Side-chain chemistry of a minibinder against ubiquitinyl hydrolase 1

A binder to this site on ubiquitinyl hydrolase 1 faces a mixed chemical problem. Aromatic and aliphatic side chains lie close to acidic residues and exposed backbone groups, so one surface must cover nonpolar atoms while accommodating polar ones that would otherwise bond to water. All structures and binding outcomes described here come from calculation rather than experiment.

The target sequence is: MKLARAIHFDESDQRVYASPARTGEWCIAGGFEFSDWTEGDLTGKARQAFANGFLGLETFGRVTFVAVTVVEPAELAQLTETLAGHFVDWYGAPSQDLARPVAAEELAQMRDLCEDHAPNTLLTVARELTSAGVREMFRALDPREAGLDQFALHGSLDEDH

The starting binder sequence is: SKEKAALLYEVKMIASRASRLFQEIETAGSEEMKALLAQIQALLKEAYGLIRQIDALKDPSDQEKFDKLKAILAKKKAKMEELMAELEAMQ

Predicted starting complex, target first:
Amino acid sequence: MKLARAIHFDESDQRVYASPARTGEWCIAGGFEFSDWTEGDLTGKARQAFANGFLGLETFGRVTFVAVTVVEPAELAQLTETLAGHFVDWYGAPSQDLARPVAAEELAQMRDLCEDHAPNTLLTVARELTSAGVREMFRALDPREAGLDQFALHGSLDEDH
Amino acid sequence: SKEKAALLYEVKMIASRASRLFQEIETAGSEEMKALLAQIQALLKEAYGLIRQIDALKDPSDQEKFDKLKAILAKKKAKMEELMAELEAMQ
């Protein structure tokens, strides 16, 4: 099974996001935050979180790049409980039991995005508001395609030392 | 309040699911599927309008109006979920 982990190539996310994700935390797309947004919401750092941000499941911060990573079934189960708890605590979900299937669906969607990619494949997201709602476009980048193999990476695509 | 937050939460999650279905169907879906999506989109706009009215209620004396708006919203959520289930079954 595969999900994706937050990766930072430099400190740009610290400047771009009000709450950046930590390197290595598990991520999902997290588009549900934006489902009631309009053009008036797209200001400052909120614009960047909307435009290009994946959602970290430890900090619930945003990150621009994630790397496809193998996940164990027990980790996935714990992430599902953590996300359901976040829905209760911050999104008004009525209970953990009612939030759990919604959280599982969000993680299943991220698994579907990652399933056809080799480990260490980079993913990005681009969002736009349309008359039909929030459109999300996901792109997979090979490290060589992004020019990353010109700059000796430490083992994996994880740049945080 | 917690109850106002729960109403918004439910609508936001429906909207998120609907947007994903719309992207899947927009390019390859039948005219029948696109018509169902248009109904869901109209219901979402109405639901967010109801959420804004509910959020504007500040006094305990507004309880009757709150209960009426909540009941209307519940009917719209149930209809959206029915249409989304129908749409998913057509895929």

The binder meets the target mainly through its first helix, with further contacts from its second. Each candidate adds one mutation to the best design so far and is compared with that design.

With p.Tyr9Ala, the modelled interaction gets far weaker. Binder Tyr9, on the first helix, rests against target Phe87, Tyr91 and the loop from Gly92 to Pro94. Alanine removes the ring that spans this largely nonpolar patch, which probably explains why no reliable complex is predicted.

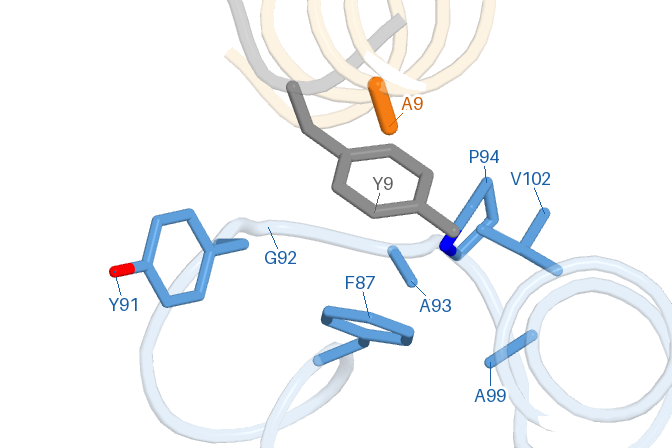
The p.Tyr9Ala site near target Phe87, Tyr91 and Pro94, with the old side chain gray, the new one orange and target residues blue. Each close-up shows one of several predicted models, with close polar atoms joined by dashes; the description keeps to bonds found in a majority of the models.

The mutation p.Gln41Thr leaves the ranking essentially unchanged. On the binder's second helix, glutamine lies against target Ala132, whereas the shorter threonine only grazes target Ser131 and Ala132. This loop contact appears to contribute little, and Gln41 stays.

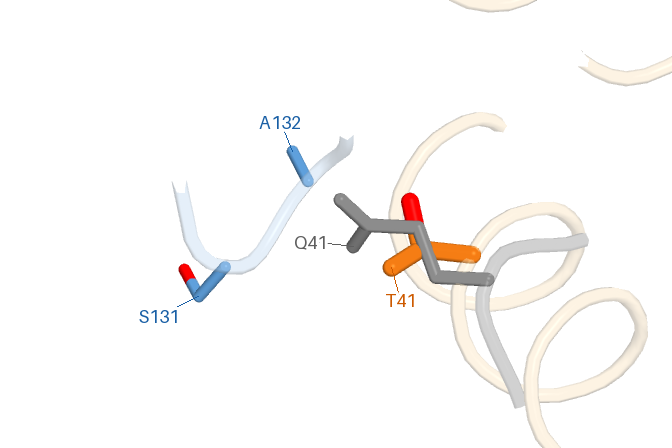
The p.Gln41Thr site beside target Ser131 and Ala132.

The candidate carrying p.Tyr48Trp ranks higher. Tyrosine on the second helix hydrogen-bonds to the backbone of target Ser35 and leans on target Asp36. Tryptophan gives up that bond but lies against both residues, while binder Lys12 shifts its packing from Asp36 to Ser35. The broader ring may cover this edge well enough to offset the lost bond. Trp48 is carried forward.

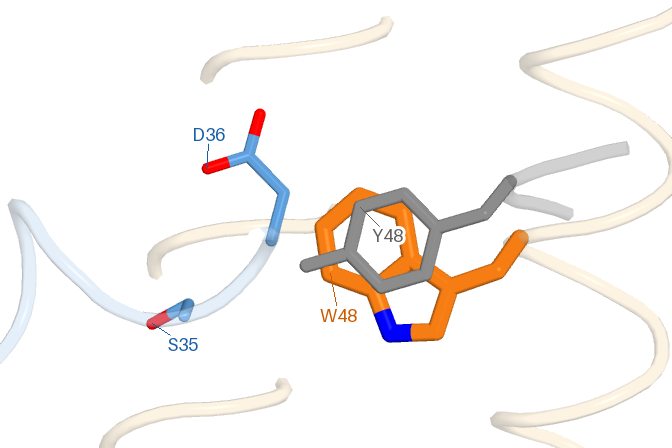
The p.Tyr48Trp site beside target Ser35 and Asp36.

Introducing p.Ala6Asp is predicted to weaken binding greatly. Either side chain at this first-helix position only brushes target Gly92 and Pro94, but contacts change further along. Binder Lys12 loses its hydrogen bonds to target Glu33 and Ser35, while binder Ser16, Ser19 and Phe22 gain contacts with target Glu106, Val134 and Arg135, respectively. A carboxylate may be poorly accommodated beside the uncharged loop, shifting the helix.

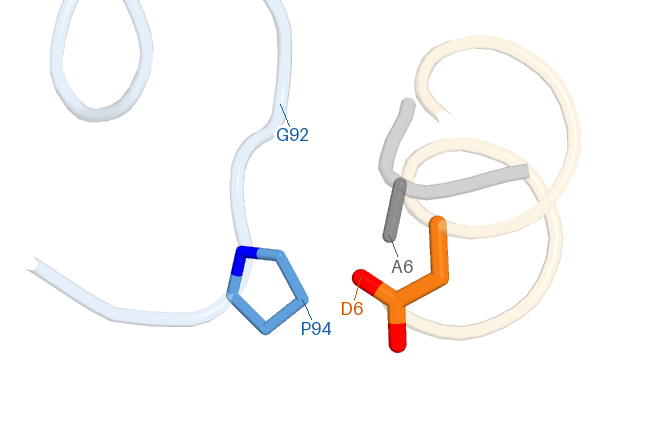
The p.Ala6Asp site near target Gly92 and Pro94.

The mutation p.Tyr9Ile is strongly disfavored by the calculation. The tyrosine's contacts around target Phe87 and Tyr91 give way to an uncertain binding arrangement. Hydrophobicity alone thus seems insufficient, perhaps because branched isoleucine lacks the reach and flat face of the ring.

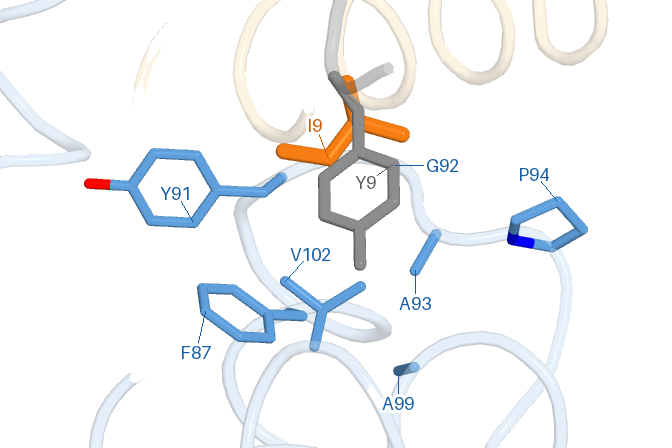
The p.Tyr9Ile site near target Phe87, Tyr91 and Pro94.

With p.Arg20Lys, the modelled interaction stays about as strong. Lysine reproduces this first-helix arginine's salt bridge to target Glu106, along with its hydrogen bond and packing with target Gln109. Either long, positive side chain appears adequate, and Arg20 is retained.

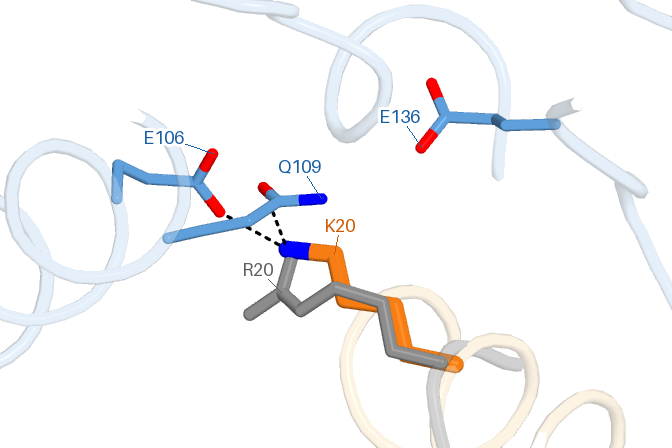
The p.Arg20Lys site with target Glu106, Gln109 and Glu136.

The p.Lys12Tyr candidate ranks far lower. From the first helix, binder Lys12 forms a salt bridge with target Asp36, hydrogen-bonds to the backbone of target Glu33 and lies against target Tyr91. Tyrosine yields no dependable complex, plausibly because a rigid, neutral ring cannot stand in for a flexible chain with a charged tip.

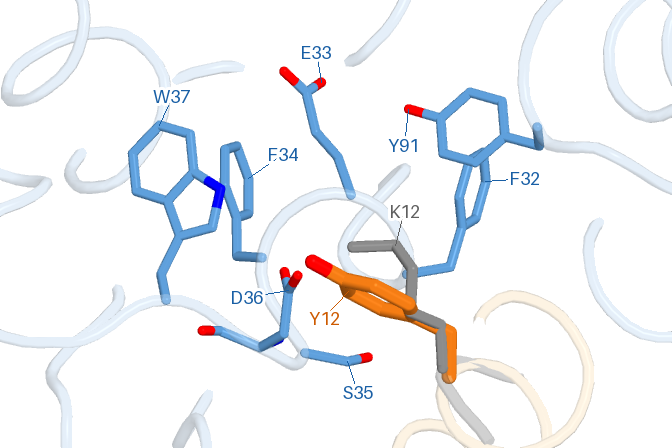
The p.Lys12Tyr variant laid onto the earlier design's pose, near target Glu33, Asp36 and Tyr91.

For p.Met13Gln, the calculation predicts much weaker binding. Methionine on the first helix nestles among target Phe32, Phe87 and Val102, and with glutamine the binder cannot be placed reliably. The side chains are similar in length, so the likely difficulty is burying a polar amide among hydrophobic neighbors.

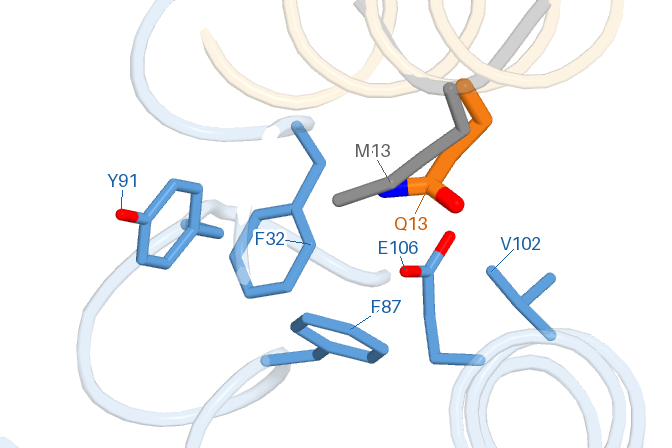
The p.Met13Gln variant laid onto the earlier design's pose, near target Phe32, Phe87 and Val102.

The mutation p.Lys12Met ranks far worse. Methionine is long and flexible like lysine but can supply neither the salt bridge to target Asp36 nor the side-chain hydrogen bond to the target backbone. No convincing complex emerges, suggesting that shape alone is not enough.

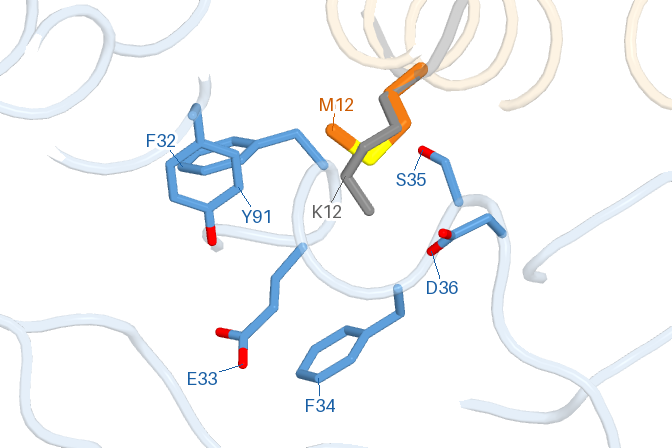
The p.Lys12Met variant laid onto the earlier design's pose, near target Glu33, Ser35 and Asp36.

The calculation is roughly indifferent to p.Gln23Val. Glutamine, late in the first helix, lies against target Arg135 and Glu136 and bonds to the latter's backbone. Valine touches target Met137 instead, while binder Lys12 and Met13 gain contacts with target Phe32 and Tyr91, respectively. These changes may balance out, and Gln23 stays.

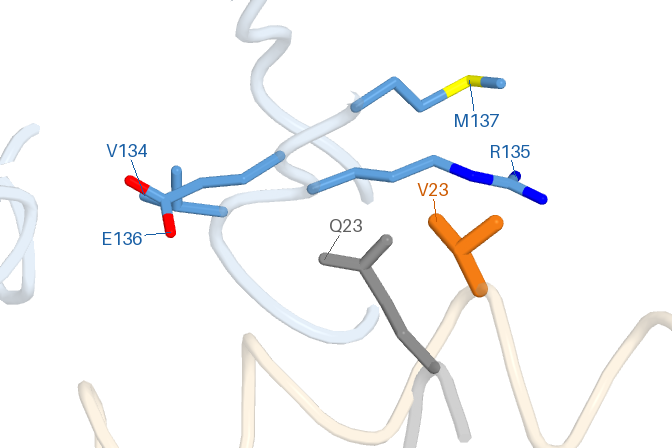
The p.Gln23Val site beside target Arg135, Glu136 and Met137.

With p.Lys12Leu, the modelled interaction becomes much weaker. Lysine's polar links to target Glu33 and Asp36 are unavailable to leucine, and the binder's placement becomes uncertain. Aromatic, linear and branched replacements all fare alike, pointing to the lost ammonium group as the probable common cause.

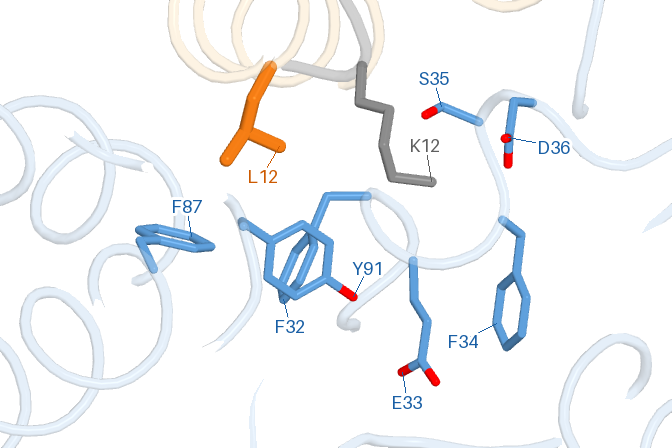
The p.Lys12Leu site near target Glu33, Asp36 and Tyr91.

The p.Ala6Gly candidate ranks about level with the best design so far. Glycine still grazes target Gly92 but no longer Pro94, and binder Tyr9 loses its packing on both. Contact with target Tyr91 is lost by binder Lys12 and gained by Met13. The methyl group seems dispensable, so aspartate's penalty more likely reflects added charge or bulk. Ala6 remains.

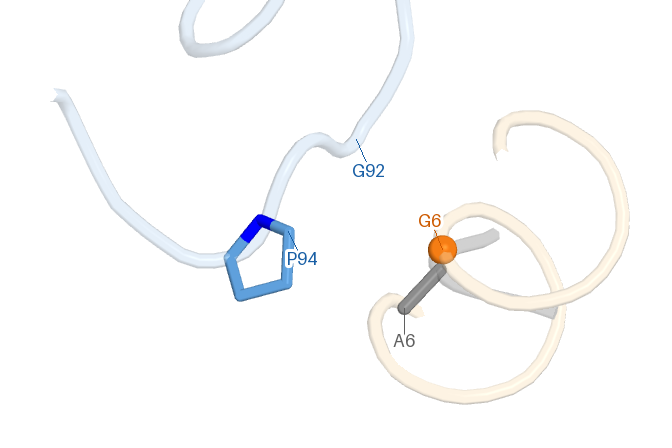
The p.Ala6Gly site near target Gly92 and Pro94.

The mutation p.Leu8His is favored by the calculation. Leucine on the first helix only skims target Asp36, and histidine makes no persistent target contact. Binder Lys12 gains a hydrogen bond to the backbone of target Phe32, while both Lys12 and binder Trp48 stop packing against target Ser35. The effect may be indirect, as these contacts do not clearly explain it. His8 is carried forward alongside Trp48.

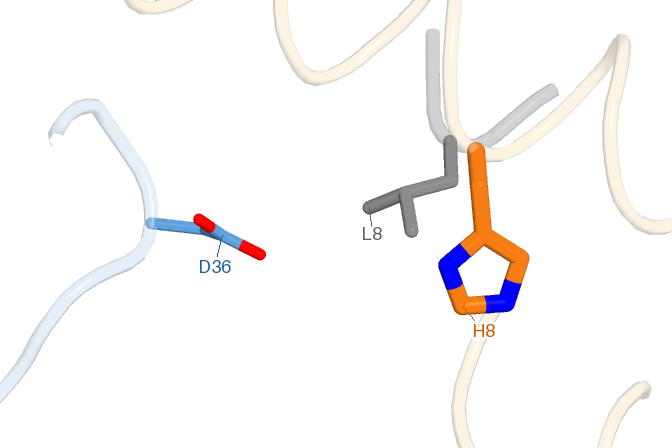
The p.Leu8His site near target Asp36.

Introducing p.Tyr9Gly sends the ranking far lower. No side chain remains to cover target Phe87, Tyr91 and the adjoining loop, and no trustworthy complex is found. Glycine may also loosen the helix, although the alanine and isoleucine results suggest that losing tyrosine is explanation enough.

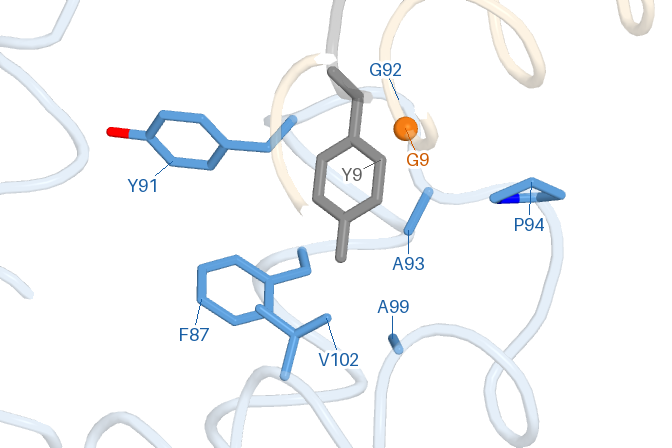
The p.Tyr9Gly site near target Phe87, Tyr91 and Pro94.

Predicted binding is about the same after p.Arg17Lys. This first-helix arginine both lies against target Glu105 and forms a salt bridge with it, whereas lysine keeps only the salt bridge. The extra packing appears unimportant, and Arg17 is kept.

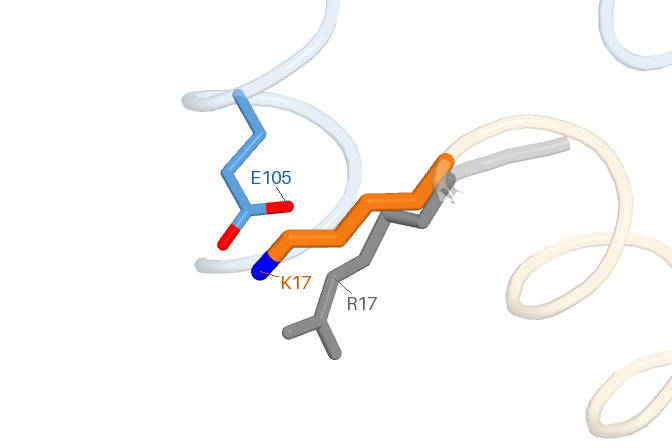
The p.Arg17Lys site beside target Glu105.

Applied again, now in the design containing His8, p.Tyr9Ile ranks far worse. Tyrosine's fit against target Phe87 and the Tyr91 to Pro94 segment is once more replaced by an unreliable arrangement. The neighboring histidine does not seem to lessen the need for the ring.

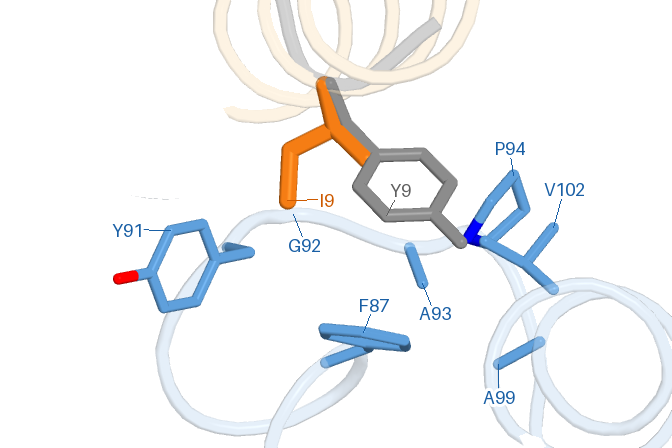
The p.Tyr9Ile variant laid onto the earlier design's pose, near target Phe87, Tyr91 and Pro94.

The mutation p.Met13Phe is neither clearly favored nor disfavored. Phenylalanine keeps methionine's contacts with target Phe32, Phe87 and Val102 and adds Tyr91, while binder Arg17 loses its salt bridge to target Glu105. Set beside the glutamine result, this suggests that nonpolar character matters more here than exact shape. Met13 stays.

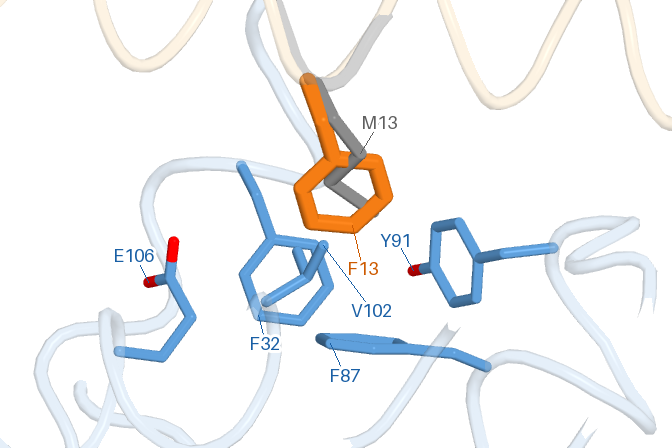
The p.Met13Phe site among target Phe32, Phe87, Tyr91 and Val102.

The p.Gln39Glu candidate holds about the same rank. Neither side chain at this second-helix position maintains contact with the target, which probably explains why the added charge matters little. Gln39 is retained.

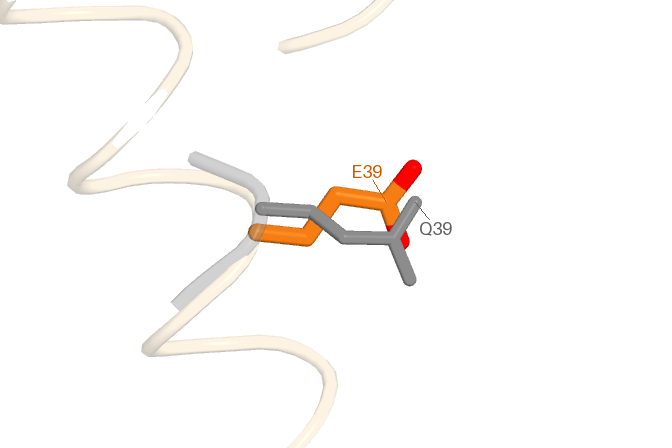
The p.Gln39Glu site, with no target residue close enough to be drawn.

The best design overall combines p.Tyr48Trp and p.Leu8His. It ranks far higher than the starting design, and its interface is predicted with confidence.

Its sequence is: SKEKAALHYEVKMIASRASRLFQEIETAGSEEMKALLAQIQALLKEAWGLIRQIDALKDPSDQEKFDKLKAILAKKKAKMEELMAELEAMQ

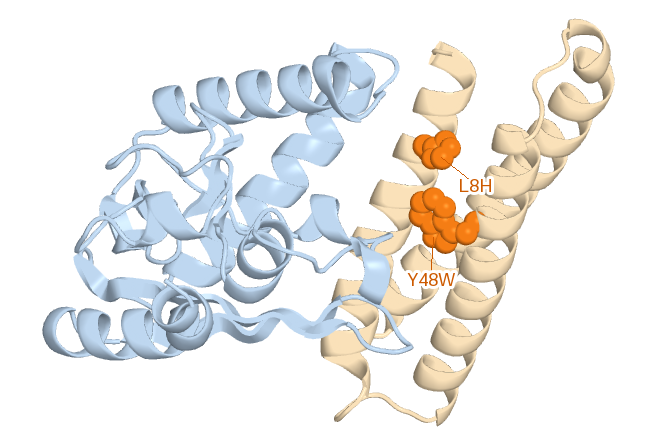
The whole final complex, with the target pale blue, the binder pale orange and the changed binder side chains His8 and Trp48 as orange spheres.

The predictions favor an interface carried by binder positions 9, 12 and 13. They call for tyrosine at 9 to cover target Phe87, Tyr91 and the adjacent loop, and lysine at 12 to engage target Asp36 and the nearby backbone. Position 13 suits a sizeable nonpolar side chain, methionine or phenylalanine, against target Phe32, Phe87 and Val102.

Around this core, the calculation prefers tryptophan at binder position 48 and, for less evident reasons, histidine at 8. Arginine and lysine serve about equally at 17 and 20, opposite target Glu105 and Glu106, although no candidate tests removing those charges. Binder positions 23, 39 and 41 tolerate the replacements examined, and position 6 accepts alanine or glycine. The changes to avoid, according to the predictions, are aspartate at 6, a small or aliphatic residue at 9, an uncharged residue at 12 and a polar amide at 13.